User: Which surface of the Actinomycetaceae head-to-tail stopper does this nanobody cover?

Target: MMDDWRVPVTRIRTADAGVDQYGEPIPGAEAQETLPAGMFAPGASSEPVTPGAAPVITSPTVYWPGQWPDVIASDVLLIAGVRYQVEGDPARWPMGLVATLRAVTEASQ

Starting nanobody: QLQLVESGGGLVQAGGSMRLSCAASRNIATLTMGWHRQAPGKQRELVAKIISSYINYADSVKGRFTISRDNTKNTVYLQMNSLKVEDTAVYYCAAFDFADFREYWGQGTQVTVSS

Folding the sequences together gives this model.
Amino acid sequence: MMDDWRVPVTRIRTADAGVDQYGEPIPGAEAQETLPAGMFAPGASSEPVTPGAAPVITSPTVYWPGQWPDVIASDVLLIAGVRYQVEGDPARWPMGLVATLRAVTEASQ
Amino acid sequence: QLQLVESGGGLVQAGGSMRLSCAASRNIATLTMGWHRQAPGKQRELVAKIISSYINYADSVKGRFTISRDNTKNTVYLQMNSLKVEDTAVYYCAAFDFADFREYWGQGTQVTVSS
């Protein structure tokens, strides 16, 4: 039953490529890794209940019951076609891992 | 809490089409929703699920069934095309509410496909 509610999750992590001979940062390669499927609560992107009111804002969250995939605060998660920045260090509980997320805004372009 | 009411089931000839509807008692935008079915003598199986923009189907229905939702009507649909006798089952609407960590189920609607 619980497995029916999971979604695929892909971790996008930028490698630390260090600096060149001039001390300038070398752009790191993005590496994708398939994580175990997780239980995803989408953020509140729904229409406001009251016309003209501000949208209801809740943070998107992914849970892995009984699993602790390797996820850190610098990671981006691809879930349901949307990129999510991991917000802070994921919570490591005895019952599993919880990551709070923020949808990545297309700030450039 | 959350109530789910299915409609649209009935008798249909093989090769035919049918659309099931699942009306929810409140906003469904943050819910994970799906359709399950149970044929006589078989275990209940997932048919389709929709989670935000992610959609997944059982292999046996891919290309024939389409799940969709209308958040303004708090309704999830299952469009079933090219129906086969083996699609005969009770179809259940189901939802998972992350806020209370609970599954919710409708009463089921019978779909019977005759040859």
């Amino acid at each position: 039953m619980m497995d029916d509610w999971r979604v695929p999750v892909t971790r996008i992590r930028t490698a630390d490529a260090g600096v060149d001979q001039y001390g300038e940062p070398i752009p790191g390669a993005e590496a994708q890794e398939t994580l175990p499927a997780g239980m995803f609560a989408p953020g509140a992107s729904s229409e406001p209940v009251t016309p003209g009111a501000a949208p209801v804002i809740t943070s998107p969250t992914v849970y892995w019951p009984g699993q602790w995939p390797d996820v850190i605060a610098s990671d981006v998660l691809l879930i349901a076609g949307v990129r999510y920045q991991v917000e802070g260090d994921p919570a490591r509980w005895p019952m599993g891992l919880v990551a709070t997320l923020r949808a990545v805004t297309e700030a450039s372009q | 809490q959350l109530q789910l009411v299915e409609s649209g089931g009935g008798l249909v000839q093989a090769g035919g089409s049918m659309r099931l509807s699942c009306a929810a008692s409140r906003n469904i935008a943050t819910l994970t929703m799906g359709w399950h079915r149970q044929a006589p003598g078989k275990q209940r199986e997932l048919v389709a699920k929709i989670i935000s923009s992610y959609i997944n189907y059982a292999d046996s229905v891919k290309g024939r069934f389409t799940i969709s939702r209308d958040n303004t009507k708090n309704t999830v649909y299952l469009q079933m095309n090219s129906l086969k006798v083996e699609d005969t089952a009770v179809y259940y609407c189901a939802a998972f509410d992350f806020a209370d960590f609970r599954e919710y189920w409708g009463q089921g609607t019978q779909v019977t496909v005759s040859s």

Expert: It covers the target's N-terminal segment, including helical Met2, Asp4 and Trp5, along with strand residues Met39, Ala41 and Tyr63 and loop residues Pro42 and Ala80. Numbering is sequential along each chain, with no antibody scheme. All structures and binding changes here are computed, not measured.

User: After Thr32 to Ala in CDR1, how well does the nanobody bind?

Expert: Better than before, the prediction says. Both side chains rest against the target's Trp5, so dropping threonine's branch and hydroxyl may let that large ring settle more comfortably. Ala32 is carried forward.

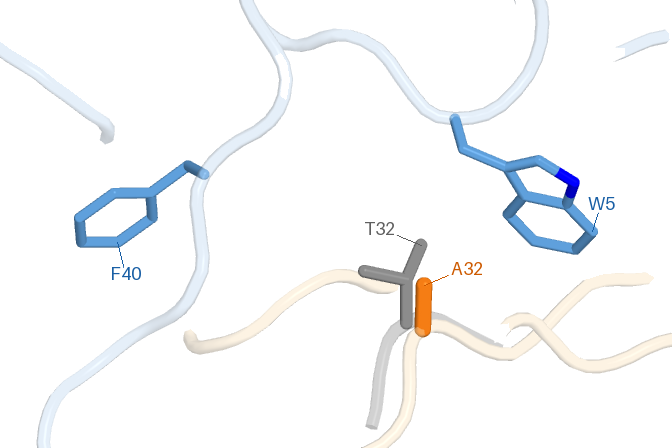
Thr32 to Ala beside target Trp5 and Phe40, with the old side chain gray, the new one orange and target residues blue. Throughout, dashed lines are the polar contacts of just the one model drawn; the text goes by what most predictions agree on, which may be fewer bonds.

User: What does Ala32 to His do to the strength of the complex?

Expert: It is predicted to weaken it. Histidine still meets the target's Trp5 and adds a hydrogen bond to its Phe40 backbone. Other contacts shift both ways, with binder His36 leaving target Trp5 and binder Phe98 trading target Phe40 for Tyr63. Since alanine beats both larger residues, space here seems limited, and Ala32 stays.

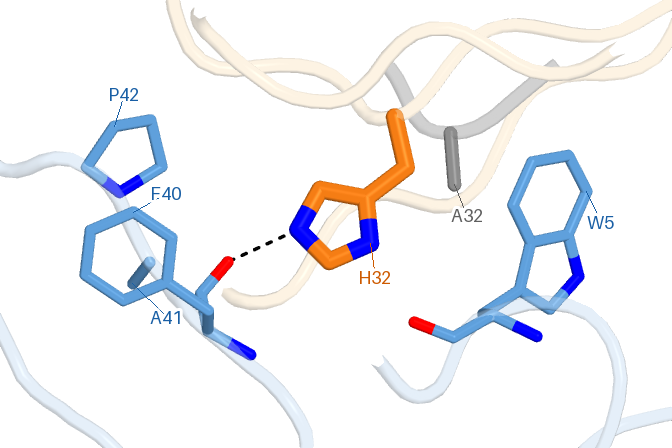
Ala32 to His, with target Trp5, Phe40, Ala41 and Pro42.

User: Which way does Glu103 to Ile, in CDR3, shift affinity?

Expert: Downward; affinity is expected to drop. Glutamate both lies against the target's Trp5 and hydrogen-bonds to it. Isoleucine keeps the contact but has no polar side-chain atom for the bond, which probably accounts for the loss.

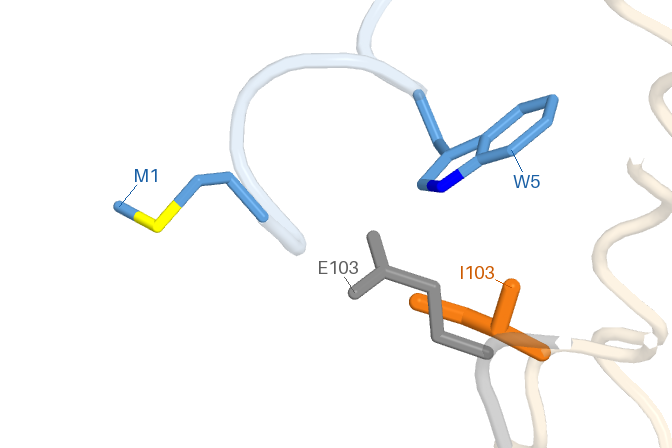
Glu103 to Ile, with target Met1 and Trp5.

User: Tell me what Ala94 to Ser plus Glu103 to Gln does to affinity.

Expert: The pair raises predicted affinity. Both CDR3 positions stay against the target's Trp5, glutamine preserves the hydrogen bond without a charge, and binder Lys49 now touches that tryptophan too. This trial alone cannot divide the credit. Both mutations join Ala32 in the best design so far.

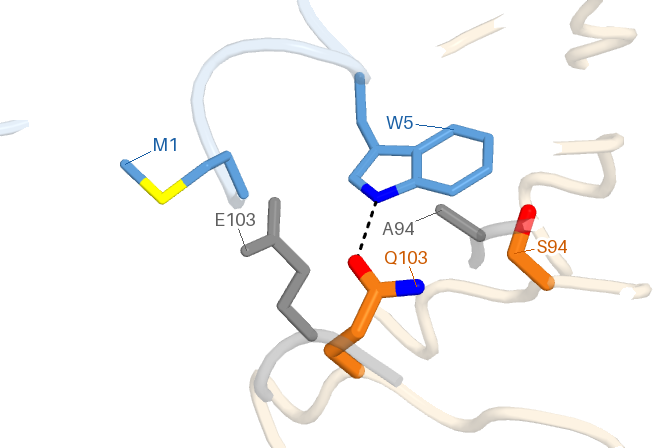
Ala94 to Ser and Glu103 to Gln, with target Met1 and Trp5.

User: Rate Ile51 to Phe in CDR2: helps, hurts, or neutral?

Expert: It hurts predicted binding badly. Isoleucine fits against the target's Trp5 and Val7, whereas phenylalanine keeps Val7 but gives up Trp5 for Phe40. The rigid ring may be the wrong shape for a space that suits a branched aliphatic chain.

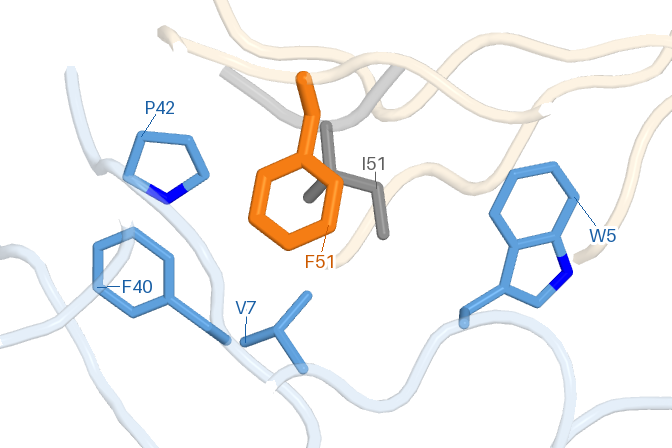
Ile51 to Phe, with target Trp5, Val7, Phe40 and Pro42.

User: How well does it bind after Ser53 to Ala together with Ser94 to Asp?

Expert: Far less well, by prediction. In CDR2, alanine loses serine's hydrogen bond to the target's Ala80 backbone. Aspartate puts a charge against target Trp5, where shedding water is probably costly, and binder His36 and Leu46 lose packing with target Trp5 and Asp4, respectively. Either mutation or both could be responsible, and neither is kept.

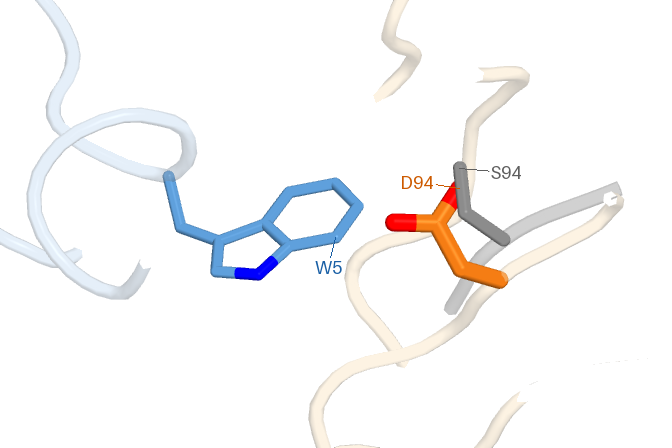
Ser94 to Asp, with target Trp5.

User: What does Ser52 to Met, in CDR2, do to the complex?

Expert: It weakens the modelled complex. Serine sits against the target's Pro42, and methionine reaches its Phe40 as well. The contacts don't explain the loss, though confining a long, flexible chain may carry a cost.

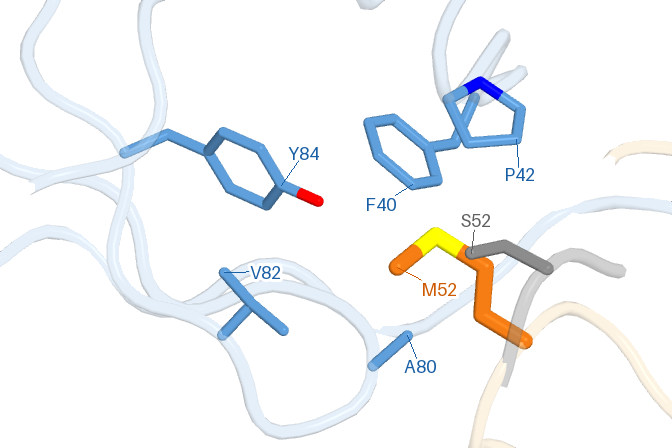
Ser52 to Met, with target Phe40, Pro42, Ala80, Val82 and Tyr84.

User: Predict the direction in which Gln103 back to Glu shifts affinity.

Expert: Neither direction; computed affinity is about unchanged. Glutamate keeps the hydrogen bond to target Trp5 and adds one to the target's Met1 backbone, but lies near its similarly charged Asp4, so the effects may cancel. This suggests that Ser94 supplies most of the earlier pair's gain. Gln103 stays.

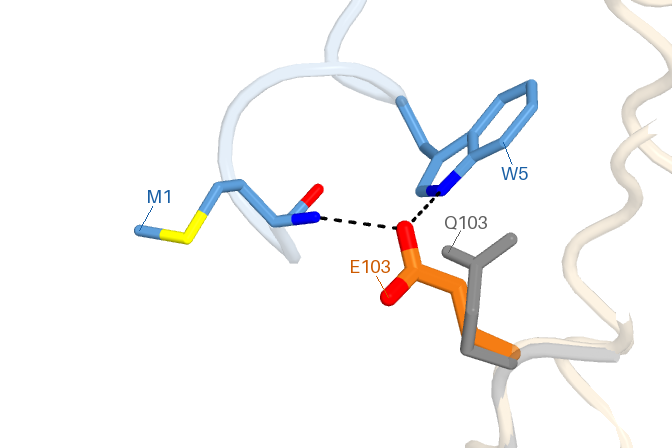
Gln103 to Glu, with target Met1 and Trp5.

User: Tell me what Ala95 to Phe, in CDR3, does to affinity.

Expert: It lowers the expected affinity. Either residue only grazes the target's Trp5, so the contacts offer no explanation. The larger ring might disturb the nanobody's own packing.

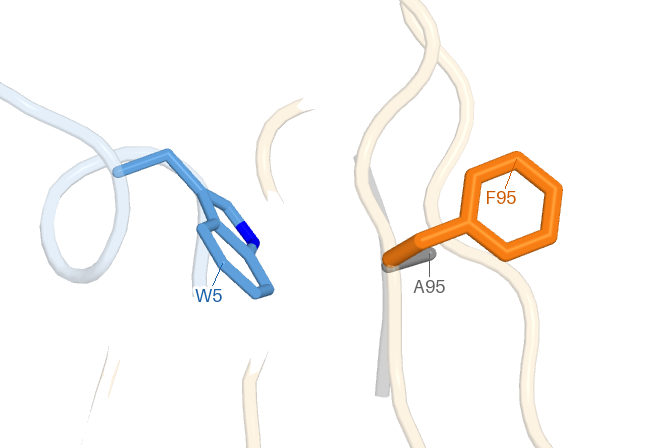
Ala95 to Phe, with target Trp5.

User: Does Ser52 to Trp help, hurt, or make no difference?

Expert: It is predicted to hurt. For all its size, tryptophan contacts only the target's Pro42, just as serine does. Taken with methionine, this suggests that the position prefers a small residue.

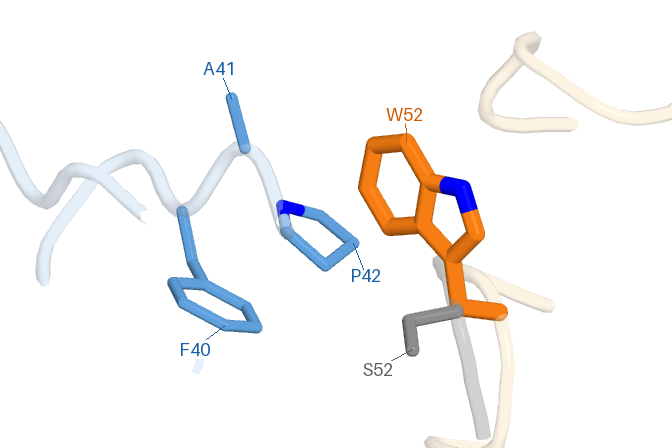
Ser52 to Trp, with target Phe40, Ala41 and Pro42.

User: After Gly34 to Pro in CDR1, how well does it bind?

Expert: Predicted binding is far worse. Glycine lies just within reach of the target's Trp5. The proline variant cannot be placed reliably on the target, so its contacts are unknown. Proline restricts the backbone and removes an amide hydrogen, which could distort the local fold.

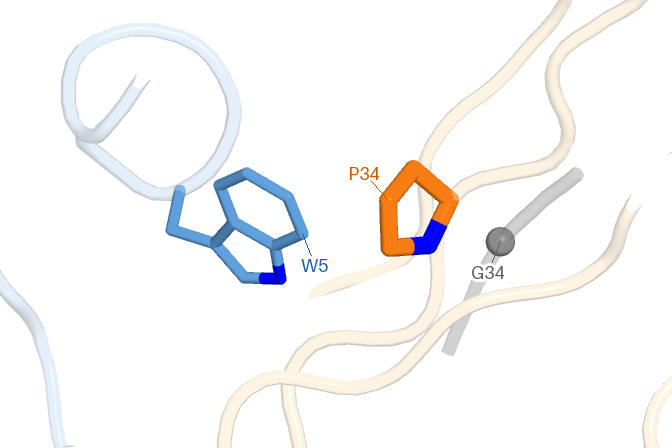
Gly34 to Pro, with target Trp5.

User: What does Ala99 to Phe do to the strength of the complex?

Expert: Nothing notable in the prediction. Neither residue at this CDR3 position makes a lasting contact with the target, so the added hydrophobic surface seems to go unused. Ala99 stays.

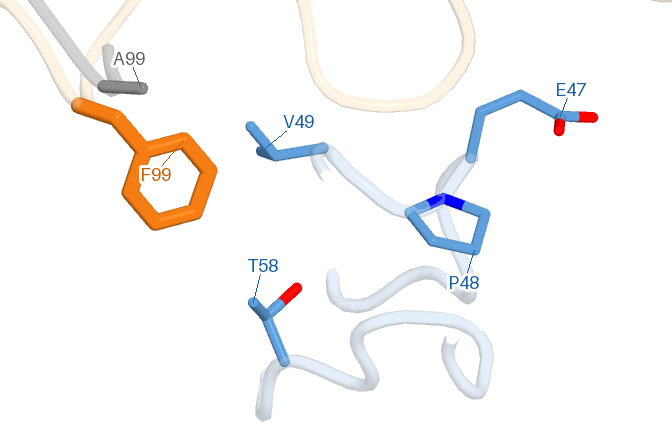
Ala99 to Phe, with target Glu47, Pro48, Val49 and Thr58.

User: Which way does Phe101 to Trp, also in CDR3, move affinity?

Expert: Upward; affinity is predicted to rise. Phenylalanine lies against the target's Met2 and Tyr63, and tryptophan holds both while also reaching Met39. Its broader ring plausibly covers this patch of methionines and an aromatic more fully. Trp101 joins the best design so far.

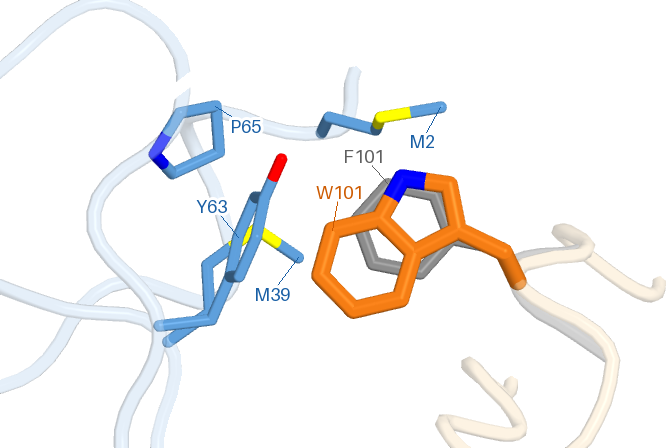
Phe101 to Trp, with target Met2, Met39, Tyr63 and Pro65.

User: Tell me what Ser53 to Gly with Phe98 to Leu does to affinity.

Expert: It leaves computed affinity about the same. Glycine loses the hydrogen bond to the target's Ala80. In CDR3, leucine keeps target Met39 and Ala41 and exchanges Phe40 for Thr61 and Tyr63. Binder Gln103 gains target Met2, while binder Ile51 slips off target Trp5 and Pro42. The pair is not adopted.

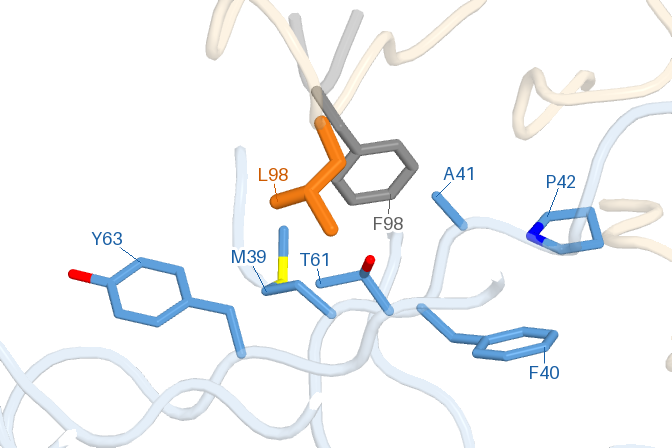
Phe98 to Leu, with target Met39, Phe40, Ala41, Thr61 and Tyr63.

User: Rate Phe98 to Leu alone: helps, hurts, or neutral?

Expert: Neutral, as modelled. Leucine again holds the target's Met39 and Ala41, this time trading Phe40 for Ile57 and Tyr63. This largely nonpolar surface apparently accepts either hydrophobic side chain. Phe98 stays.

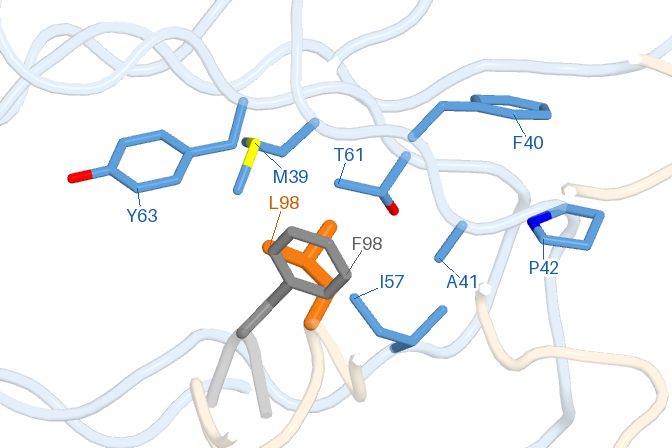
Phe98 to Leu, with target Met39, Phe40, Ala41, Ile57 and Tyr63.

User: And after Ser53 to Gly alone, how well does it bind?

Expert: It is expected to bind less well than the best design so far. Without the hydroxyl, the hydrogen bond to the target's Ala80 backbone gives way to a glancing contact. That may explain the drop, but the same loss is tolerated alongside binder Leu98, so the bond's value seems to depend on context. Ser53 stays.

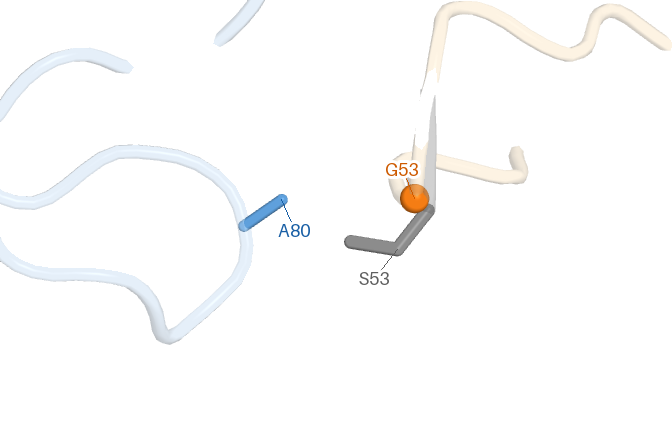
Ser53 to Gly, with target Ala80.

User: Which design is best overall?

Expert: The one combining Thr32 to Ala, Ala94 to Ser, Phe101 to Trp and Glu103 to Gln. Its predicted binding is far better than the starting nanobody's, with moderate confidence in the modelled interface.

Final nanobody: QLQLVESGGGLVQAGGSMRLSCAASRNIATLAMGWHRQAPGKQRELVAKIISSYINYADSVKGRFTISRDNTKNTVYLQMNSLKVEDTAVYYCSAFDFADWRQYWGQGTQVTVSS

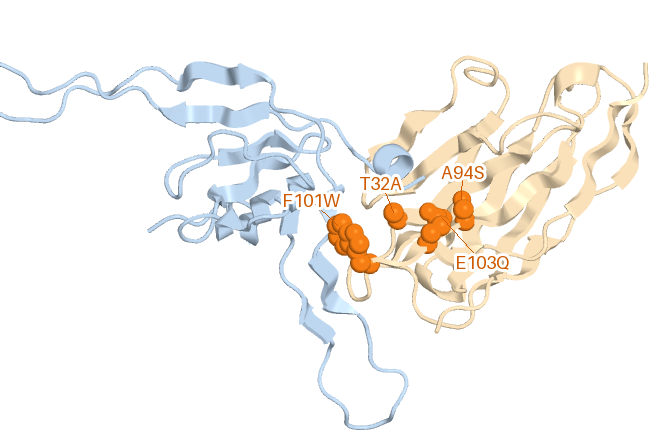
The final complex, with the target pale blue, the binder pale orange and the side chains that differ from the start as orange spheres.

User: What does this target want from a binder?

Expert: The predictions favor a close, uncrowded fit around the target's Trp5. On the binder, that means small residues at 32 and 94, branched Ile51, and a hydrogen-bonding glutamine or glutamate at 103. Over the target's Met2, Met39 and Tyr63, they favor the broad ring of binder Trp101, with phenylalanine or leucine nearby at 98. In CDR2, they prefer small Ser52 against target Pro42 and, at least with binder Phe98 present, Ser53 bonding to the target's Ala80 backbone.

Binder His36 and Lys49 supply further hydrogen bonds, and Tyr54, Phe96 and Trp105 add aromatic packing, though no trial varies them.

The predictions disfavor bulk at binder positions 32, 52 and 95, phenylalanine at 51, proline at 34 and isoleucine at 103. A negative charge at 94 is also suspect, although it appears only alongside another mutation.